# Nanobody mutations against a HicB family antitoxin

The target was a type II toxin-antitoxin system HicB family antitoxin from Hyphomicrobiales, possibly just one domain of it.

Target sequence: MDYPIVIAPLSEDDGGGYVALAPDLLGCMSDGETPGEAAVAIQRAIEEWIDLAKRRGMDVPAPGSASKRQAAEKATLLKELRAVATSIDAVEARVDAVERMVREIEEKIEHVGAWERFAVLAGVPAARETVRDKHPS

Starting nanobody, numbered sequentially rather than by an antibody scheme: QVQLQESGGGLVQPGGSLRLSCAASGFIHGFFQYRWYRQAPGEEREFVAFIQGSRGKTNYADSVKGRFTISRDNGKNTLYLQMNSLKPEDTAVYFCVAKAFGFPSSWGQGTQVTVSS

The two are predicted to dock like this:
């Protein structure tokens, strides 16, 4: 019975006057030349909306339910955004770990190259040049 | 989500008449305005007419005033466009639109009207 309504002016392109809507009842709206006329028209639209929903076996939202639904949707979105932020942090940590691993591998490769240069300078043949594992001891 | 379906298009001779219908399906209730637009090949979409949802106030493009009439049935589930004295320049795809405040408008798929001798 006592559904809150919202009344707003319409632009000239939309025919002027006022629109009225009941936020709790999705798609429930009407119009009028004045705010008072729009307020009268929306009461009929609310009755028609409820009758249609009942004929289709749909639940009729309670007065004030749109505010509760919006709050719940915002809370869910914030929870999802926090989860994404946590996941981003985890990815960044893994990237850092991979970068450390790459640096460690690069250092080992450079050490192997230095050993091979040392062997050449010292007159020792560079054995294993054609077949090498990645972690010579 | 609402779906709009136009019908009643076709081929007609100059000076003839057609009545377009636009049926709404899905859970639809309380749009503040209903419109017809048209689009000829290679041209931008053009406003034809609107009718306010509760007031029934109408407005027409100058090019169709006196020839076209927009209306709704008593059940308010069907939008009509009566087109009289049709001219070749009325040839276009005609779209119905339902406007909701604060939400994107709902558009039909269109119906072809061809005015040719």
């Amino acid at each position: 019975m006592d559904y809150p309504i919202v009344i707003a002016p319409l632009s000239e392109d939309d025919g002027g006057g006022y629109v009225a809507l009941a936020p709790d009842l999705l798609g429930c709206m009407s119009d009028g030349e004045t705010p008072g006329e729009a307020a009268v028209a929306i009461q009929r639209a609310i009755e028609e909306w409820i009758d249609l929903a009942k004929r289709r076996g749909m639940d009729v939202p309670a007065p004030g339910s749109a505010s509760k639904r919006q709050a719940a949707e915002k809370a869910t979105l914030l929870k999802e955004l926090r989860a994404v932020a946590t996941s981003i942090d985890a990815v960044e940590a893994r990237v850092d770990a991979v970068e450390r691993m790459v640096r460690e591998i690069e250092e080992k490769i450079e050490h192997v190259g230095a050993w091979e240069r040392f062997a050449v300078l010292a007159g020792v043949p560079a054995a294993r040049e054609t077949v090498r594992d990645k972690h010579p001891s | 989500q609402v779906q709009l379906q136009e019908s009643g298009g076709g081929l007609v001779q100059p000076g003839g008449s057609l009545r377009l219908s636009c049926a709404a399906s899905g859970f639809i209730h309380g749009f503040f305005q209903y419109r017809w637009y048209r689009q000829a090949p290679g041209e931008e979409r053009e406003f034809v007419a609107f009718i306010q949802g509760s007031r029934g106030k109408t407005n027409y493009a100058d090019s169709v005033k006196g020839r076209f009439t927009i209306s709704r049935d008593n059940g308010k589930n069907t939008l009509y466009l009566q087109m009289n004295s049709l001219k070749p320049e009325d040839t276009a795809v005609y779209f119905c639109v339902a406007k909701a405040f604060g939400f994107p408008s709902s558009w039909g798929q269109g119906t072809q009207v061809t005015v040719s001798s």

Every structure and binding effect here was predicted by computation, not measured.

## F32->M

In the binder's CDR1, F32 lay against target L10, D14, V19 and M29. Following F32->M, predicted binding was reduced, so the starting sequence remained the working design. Methionine kept the hydrophobic partners but lost D14, and binder F101 came away from target A8 and L10. A flexible chain probably filled this patch less well than a ring.

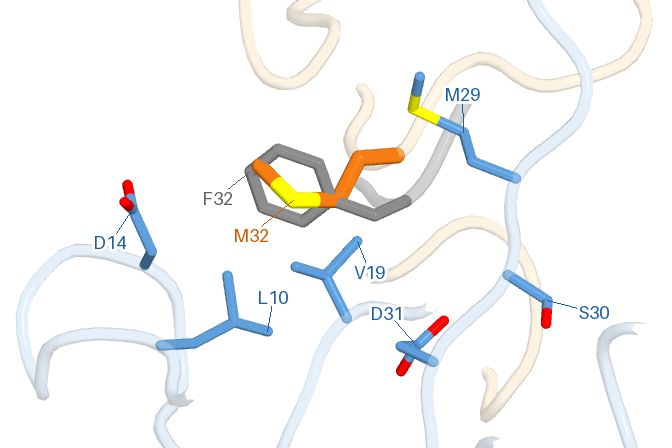
F32->M near target L10, D14, V19 and M29, with the old side chain gray, the new one orange and target residues blue. These views use one predicted model apiece and draw its polar contacts as dashes; the text goes by what most predictions agree on, which may be fewer bonds.

## G30->Q and S54->P

Binder G30 (CDR1) made backbone hydrogen bonds with target G27 and M29, while S54 (CDR2) bonded to target D31 through both backbone and side chain. With these mutations, the modelled complex seemed far more loosely bound, and the pair was dropped. No reliable pose emerged. Proline lacks serine's hydroxyl and backbone NH, which could have broken the hold on D31, though this mutant alone could not separate the mutations.

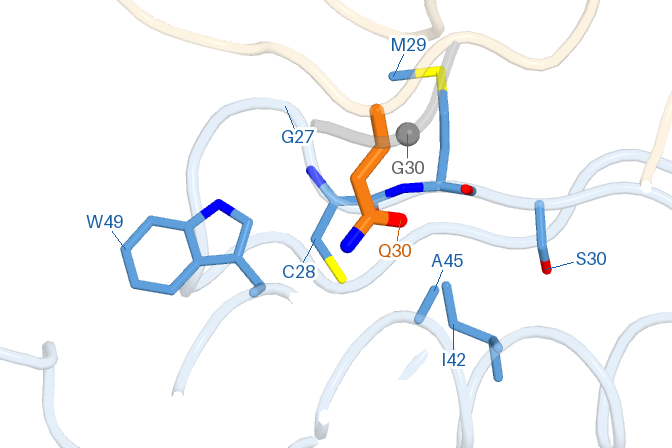
G30->Q laid onto the earlier pose, near target G27, M29, A45 and W49.

## H29->F and K99->P

Binder H29 (CDR1) rested on the target helix at A45, E48 and W49, with hydrogen bonds to its backbone. K99 (CDR3) formed a salt bridge with target D14. Carrying both mutations, the binder was predicted to badly underperform the working design, which stayed. The complex could not be modelled with confidence. Either loss of polar bonding might have been responsible, as might proline's constraint on CDR3.

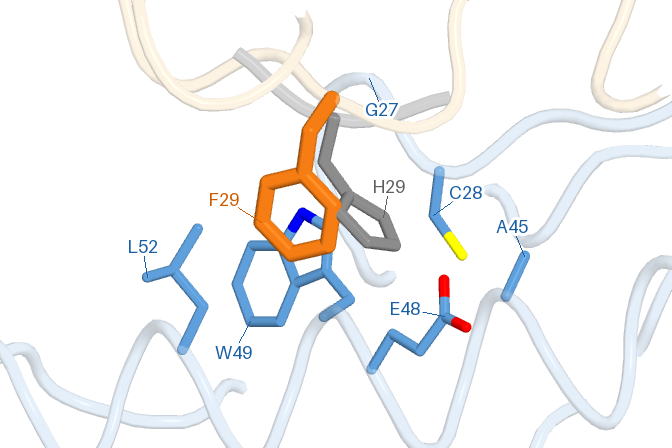
H29->F near target A45, E48 and W49.

## I28->Y

Binder I28, in CDR1, only grazed target L52. The I28->Y mutant had roughly preserved predicted binding and was not kept. Tyrosine settled against target G27, but neighbouring binder H29 lost much of its hold on the helix, so gain and loss may have cancelled.

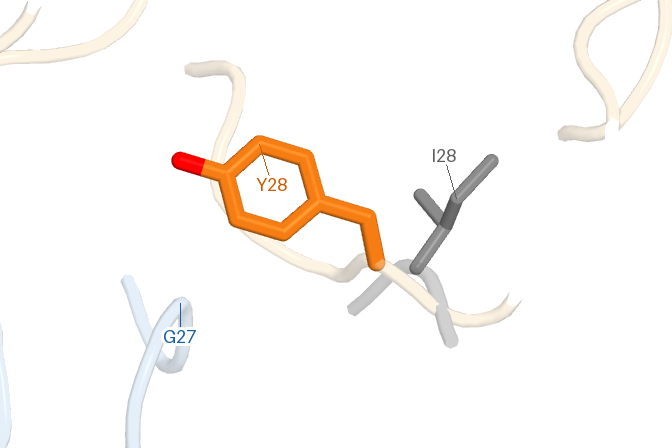
I28->Y beside target G27.

## Q52->R and R55->S

In CDR2, binder Q52 hydrogen-bonded to the backbone of target D14. R55 bonded to the target's G16 backbone and lay along D31, G32 and E33, with salt bridges to both acids. Following these mutations, predicted binding was enhanced, and this became the working design.

R52 kept the D14 bond, took over the G16 bond and leaned on D31, while S55 hydrogen-bonded to D31. Position 52 may be the better place for an arginine on this acidic surface, although neither mutation was tested alone.

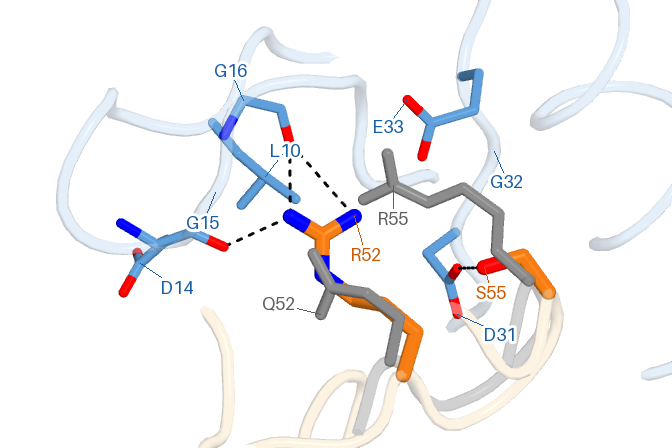
Q52->R and R55->S among target D14, G16, D31 and E33.

## F32->N

Binder F32 still covered target L10, D14, V19 and M29. With F32->N, the predicted complex seemed much looser, and phenylalanine stayed. No dependable pose was found. A small polar amide was presumably a poor match for this largely hydrophobic patch.

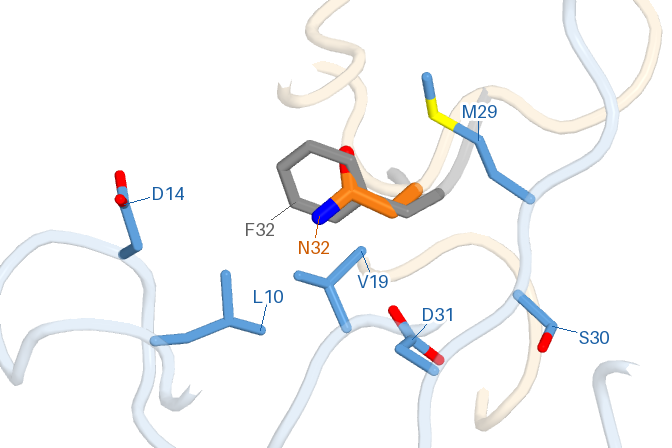
F32->N near target L10, D14, V19 and M29.

## G30->Q

In the working design, binder G30 made just a backbone hydrogen bond with target G27. With G30->Q included, the binder was expected to outbind the working design, and the mutation was carried forward.

Glutamine kept that bond, packed against target C28, A45 and W49, and hydrogen-bonded to the backbones of M29 and A45. Binder I28 also gained contact with W49 and A53. The neutral amide apparently filled a vacant space between the target's strand and helix. This pointed to S54->P as the problem in the earlier pair, though the background had since changed.

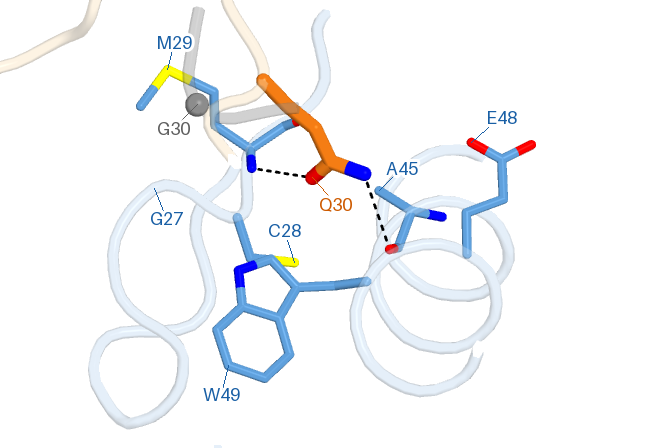
G30->Q among target G27, C28, M29, A45 and W49.

## Q33->W

Binder Q33, in CDR1, hydrogen-bonded to the backbone of target D14. The Q33->W mutant showed sharply diminished predicted binding and was discarded. Tryptophan reached target L10, V19, M29 and D31, but the pose shifted and binder Q30 lost its bond to target G27. The bulky ring probably competed for the patch that binder F32 already occupied.

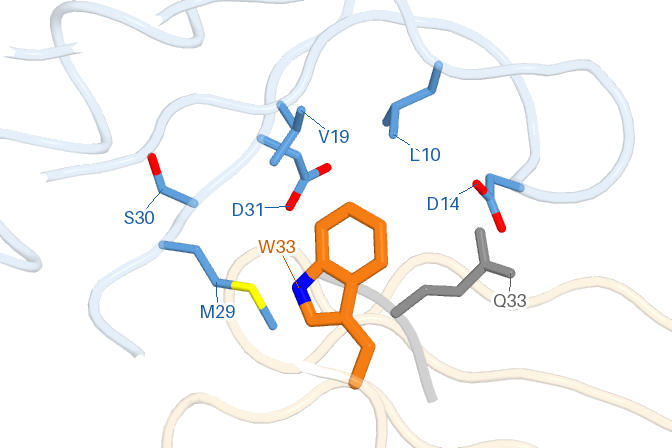
Q33->W near target L10, D14, V19, M29 and D31.

## F32->V and G53->Y

Binder F32 sat on the target's L10, V19 and M29 patch, and the backbone of G53 (CDR2) bonded to target D31. Following these mutations, computed binding was greatly reduced, and neither was kept. Valine reached only L10, tyrosine merely brushed D31, and binder I28 left the target helix. Both an underfilled patch and a disturbed CDR2 backbone were plausible causes.

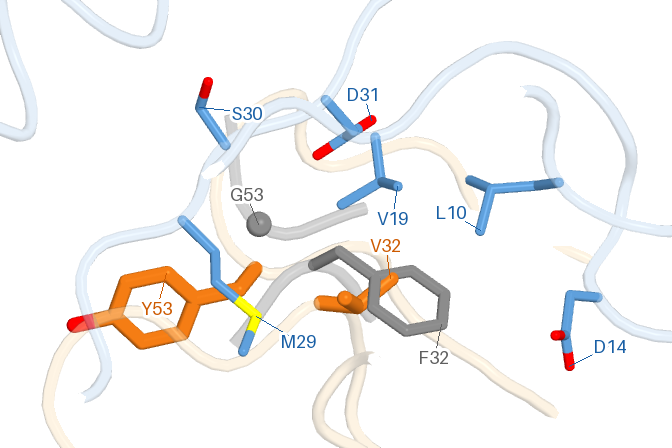
F32->V and G53->Y near target L10, V19, M29 and D31.

## I28->F and F101->Y

Binder I28 now touched target W49, L52 and A53, while F101 (CDR3) covered target A8, L10, V19 and L21. With both mutations, the modelled complex seemed more tightly bound, making this the new working design. F28 lay on W49 and L52, and Y101 kept the same partners as before. The contacts did not explain the gain. A snugger aromatic fit was possible at either site.

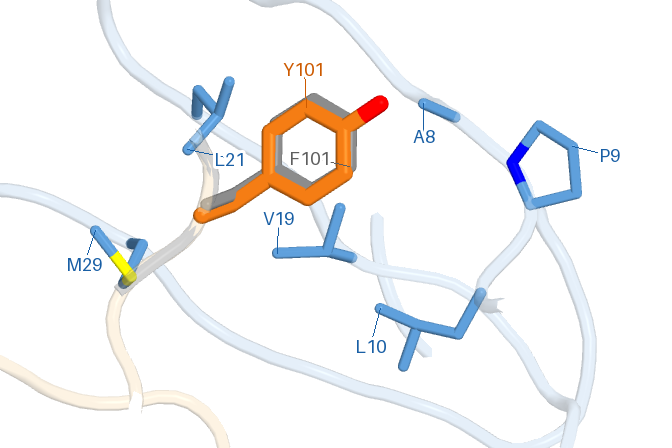
F101->Y against target A8, L10, V19 and L21.

## F28->I and Q30->E

Binder F28 rested on target W49 and L52, and Q30 bonded to the target's G27, M29 and A45 backbones. With this pair included, the binder was predicted to underperform the working design, so both residues stayed. Isoleucine only skimmed L52 and R56. Glutamate lost the glutamine's bonds and brought a negative charge close to target E48. Repulsion and poorer packing may both have contributed.

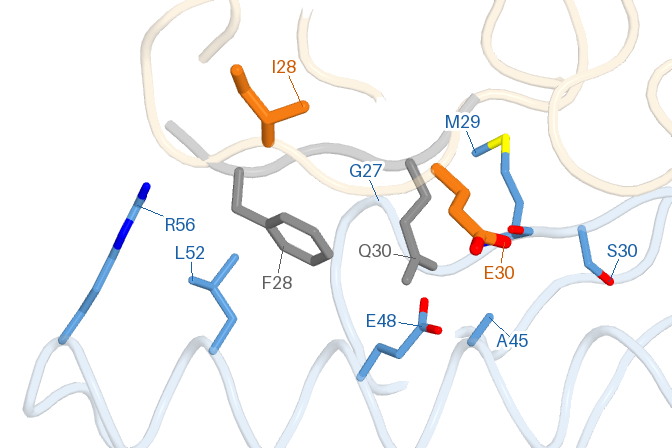
F28->I and Q30->E near target A45, E48, L52 and R56.

## K57->G

Binder K57, in CDR2, lay against target E33 and formed a salt bridge with it. The K57->G mutant had greatly diminished predicted binding and was dropped. Glycine made no lasting contact, and the damage spread: binder R35 and R52 lost bonds to target D14. Besides removing a charge pair, glycine may have loosened the loop.

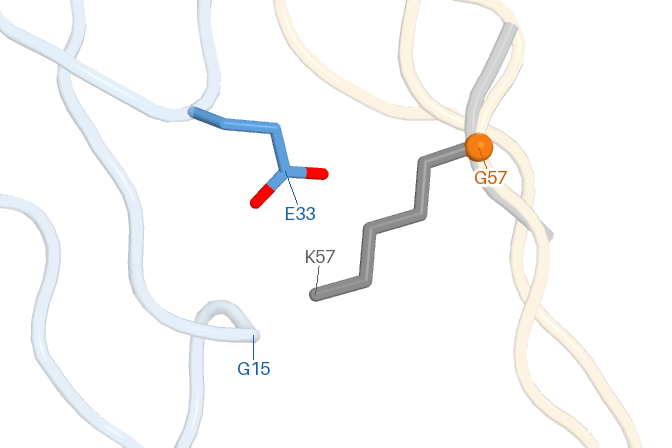
K57->G near target G15 and E33.

## Y101->L

Binder Y101 spanned target A8, L10, V19 and L21. Following Y101->L, predicted binding was much reduced, so tyrosine stayed. Leucine held V19 and L21 but missed A8 and L10. Since phenylalanine and tyrosine had both covered the whole patch, the reach of an aromatic ring probably mattered.

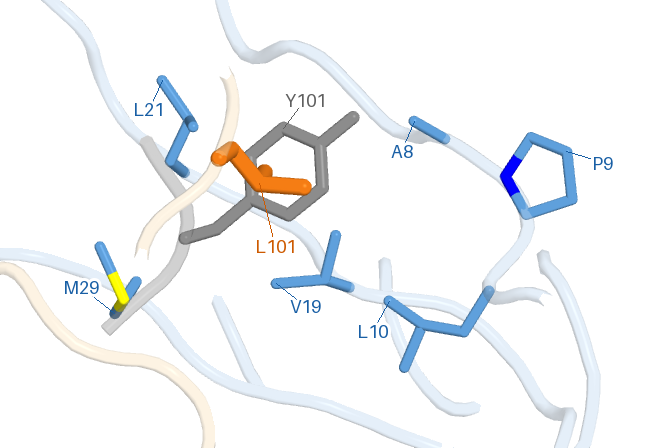
Y101->L near target A8, L10, V19 and L21.

## F32->A and F103->L

Binder F32 covered its usual patch around target V19, and F103 (CDR3) touched target L26. With these mutations, the modelled complex seemed far more loosely bound, and both were rejected. L103 still reached L26, but A32 had no stable partner, the pose moved and binder Q30 lost backbone bonds. Given the other results at position 32, losing that ring was the likelier cause.

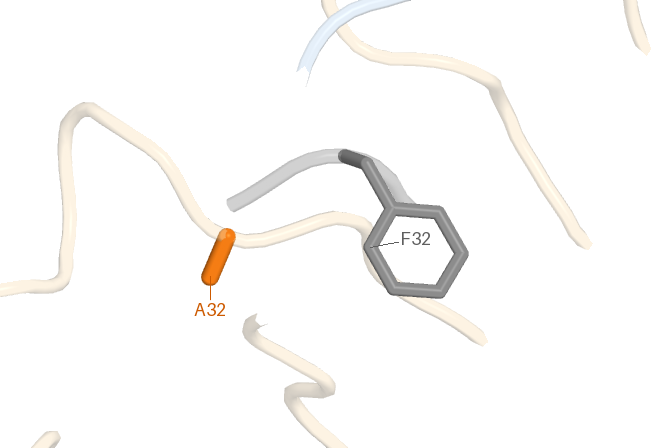
F32->A with the old binder laid onto the new pose, and no target residue close enough to draw.

## S55->Y

Binder S55 hydrogen-bonded to target D31 through its backbone and side chain. With S55->Y included, the binder was expected to underperform the working design, and serine stayed. Tyrosine lay against target D31 and G32 without those bonds, and binder R52 switched its salt bridge from E33 to D31. The added bulk apparently did not make up for the lost hydrogen bonds.

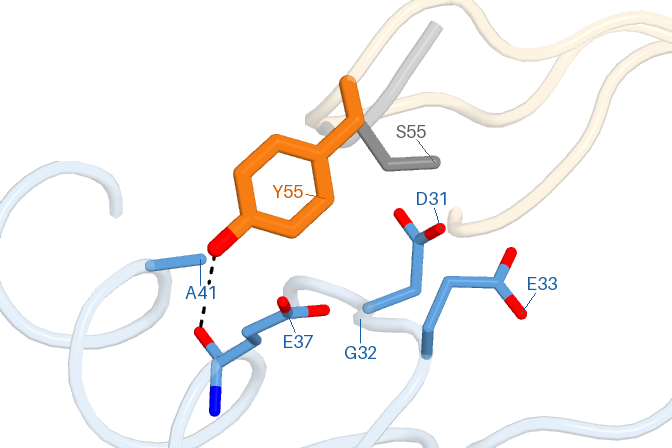
S55->Y near target D31, G32 and E33.

## H29->F and S55->R

Binder H29 now touched only target G27, while S55 bonded to target D31. This mutant's predicted binding was severely diminished, and it was not kept. The pose shifted, F29 found no consistent partner, R55 only glanced off target D31 and G32, and binder Q30 lost its backbone bonds. Arginine had made good contacts at 55 before R52 arrived, so context may have mattered. H29->F had also appeared in an earlier poor mutant, but never alone.

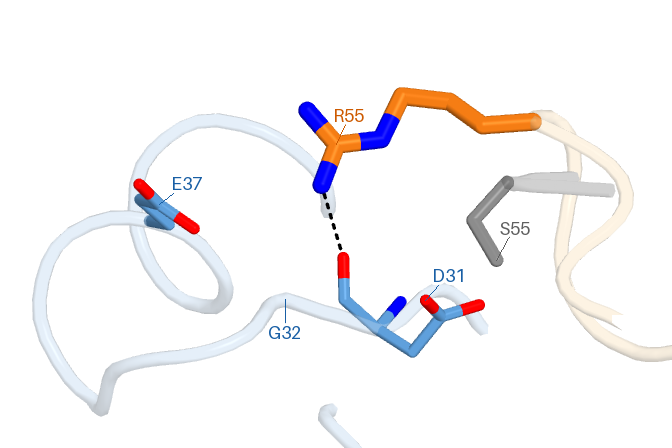
S55->R near target D31, G32 and E37, with the old binder laid onto the new pose.

## F27->V and F103->M

Binder F27 (CDR1) touched target M58, and F103 touched target L26. Following these mutations, predicted binding was essentially unaltered, and the working design stood. Neither new residue kept a steady contact, suggesting that both positions were peripheral.

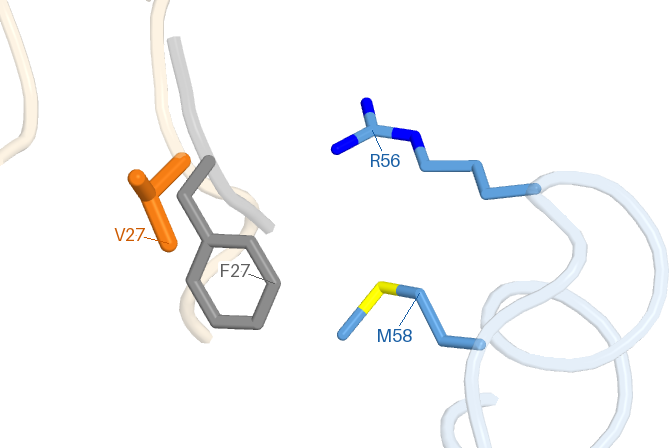
F27->V near target R56 and M58.

## What the target wants from a binder

The best design carried I28->F, G30->Q, Q52->R, R55->S and F101->Y. It had a confidently modelled interface and was predicted to bind far better than the start.

Final sequence: QVQLQESGGGLVQPGGSLRLSCAASGFFHQFFQYRWYRQAPGEEREFVAFIRGSSGKTNYADSVKGRFTISRDNGKNTLYLQMNSLKPEDTAVYFCVAKAYGFPSSWGQGTQVTVSS

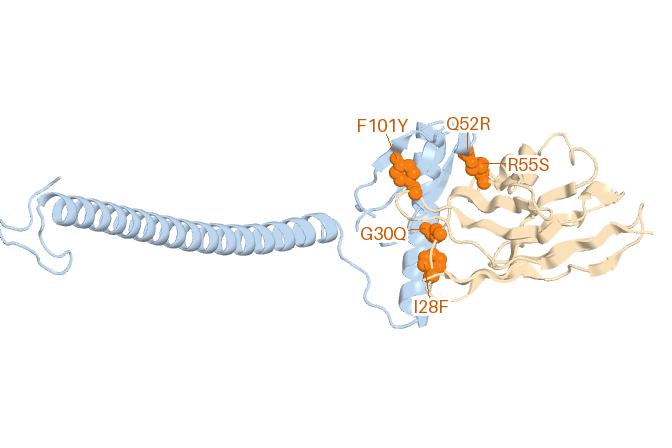
The final complex, with the target pale blue, the binder pale orange and side chains that differ from the start as orange spheres.

The predictions favored aromatic rings at binder positions 32 and 101, covering the target's hydrophobic patch of A8, L10, V19, L21 and M29. At position 30 they favored a neutral glutamine bonding to the target backbone, with F28 nearby on target W49 and L52.

The target's acidic residues were best met by positive charges and hydrogen-bond donors. Binder R35 and K99 paired with target D14, and Q33 bonded to its backbone. Binder R52 and K57 paired with target E33, while the small G53, S54 and S55 held target D31.

The predictions disfavored non-aromatic residues at binder positions 32 and 101, tryptophan at 33, tyrosine at 55 and glycine at 57. Prolines at 54 or 99, tyrosine at 53, phenylalanine at 29 and an acid near target E48 also looked risky, though each was tested only in a pair. Binder positions 27 and 103 appeared to leave the most room for change.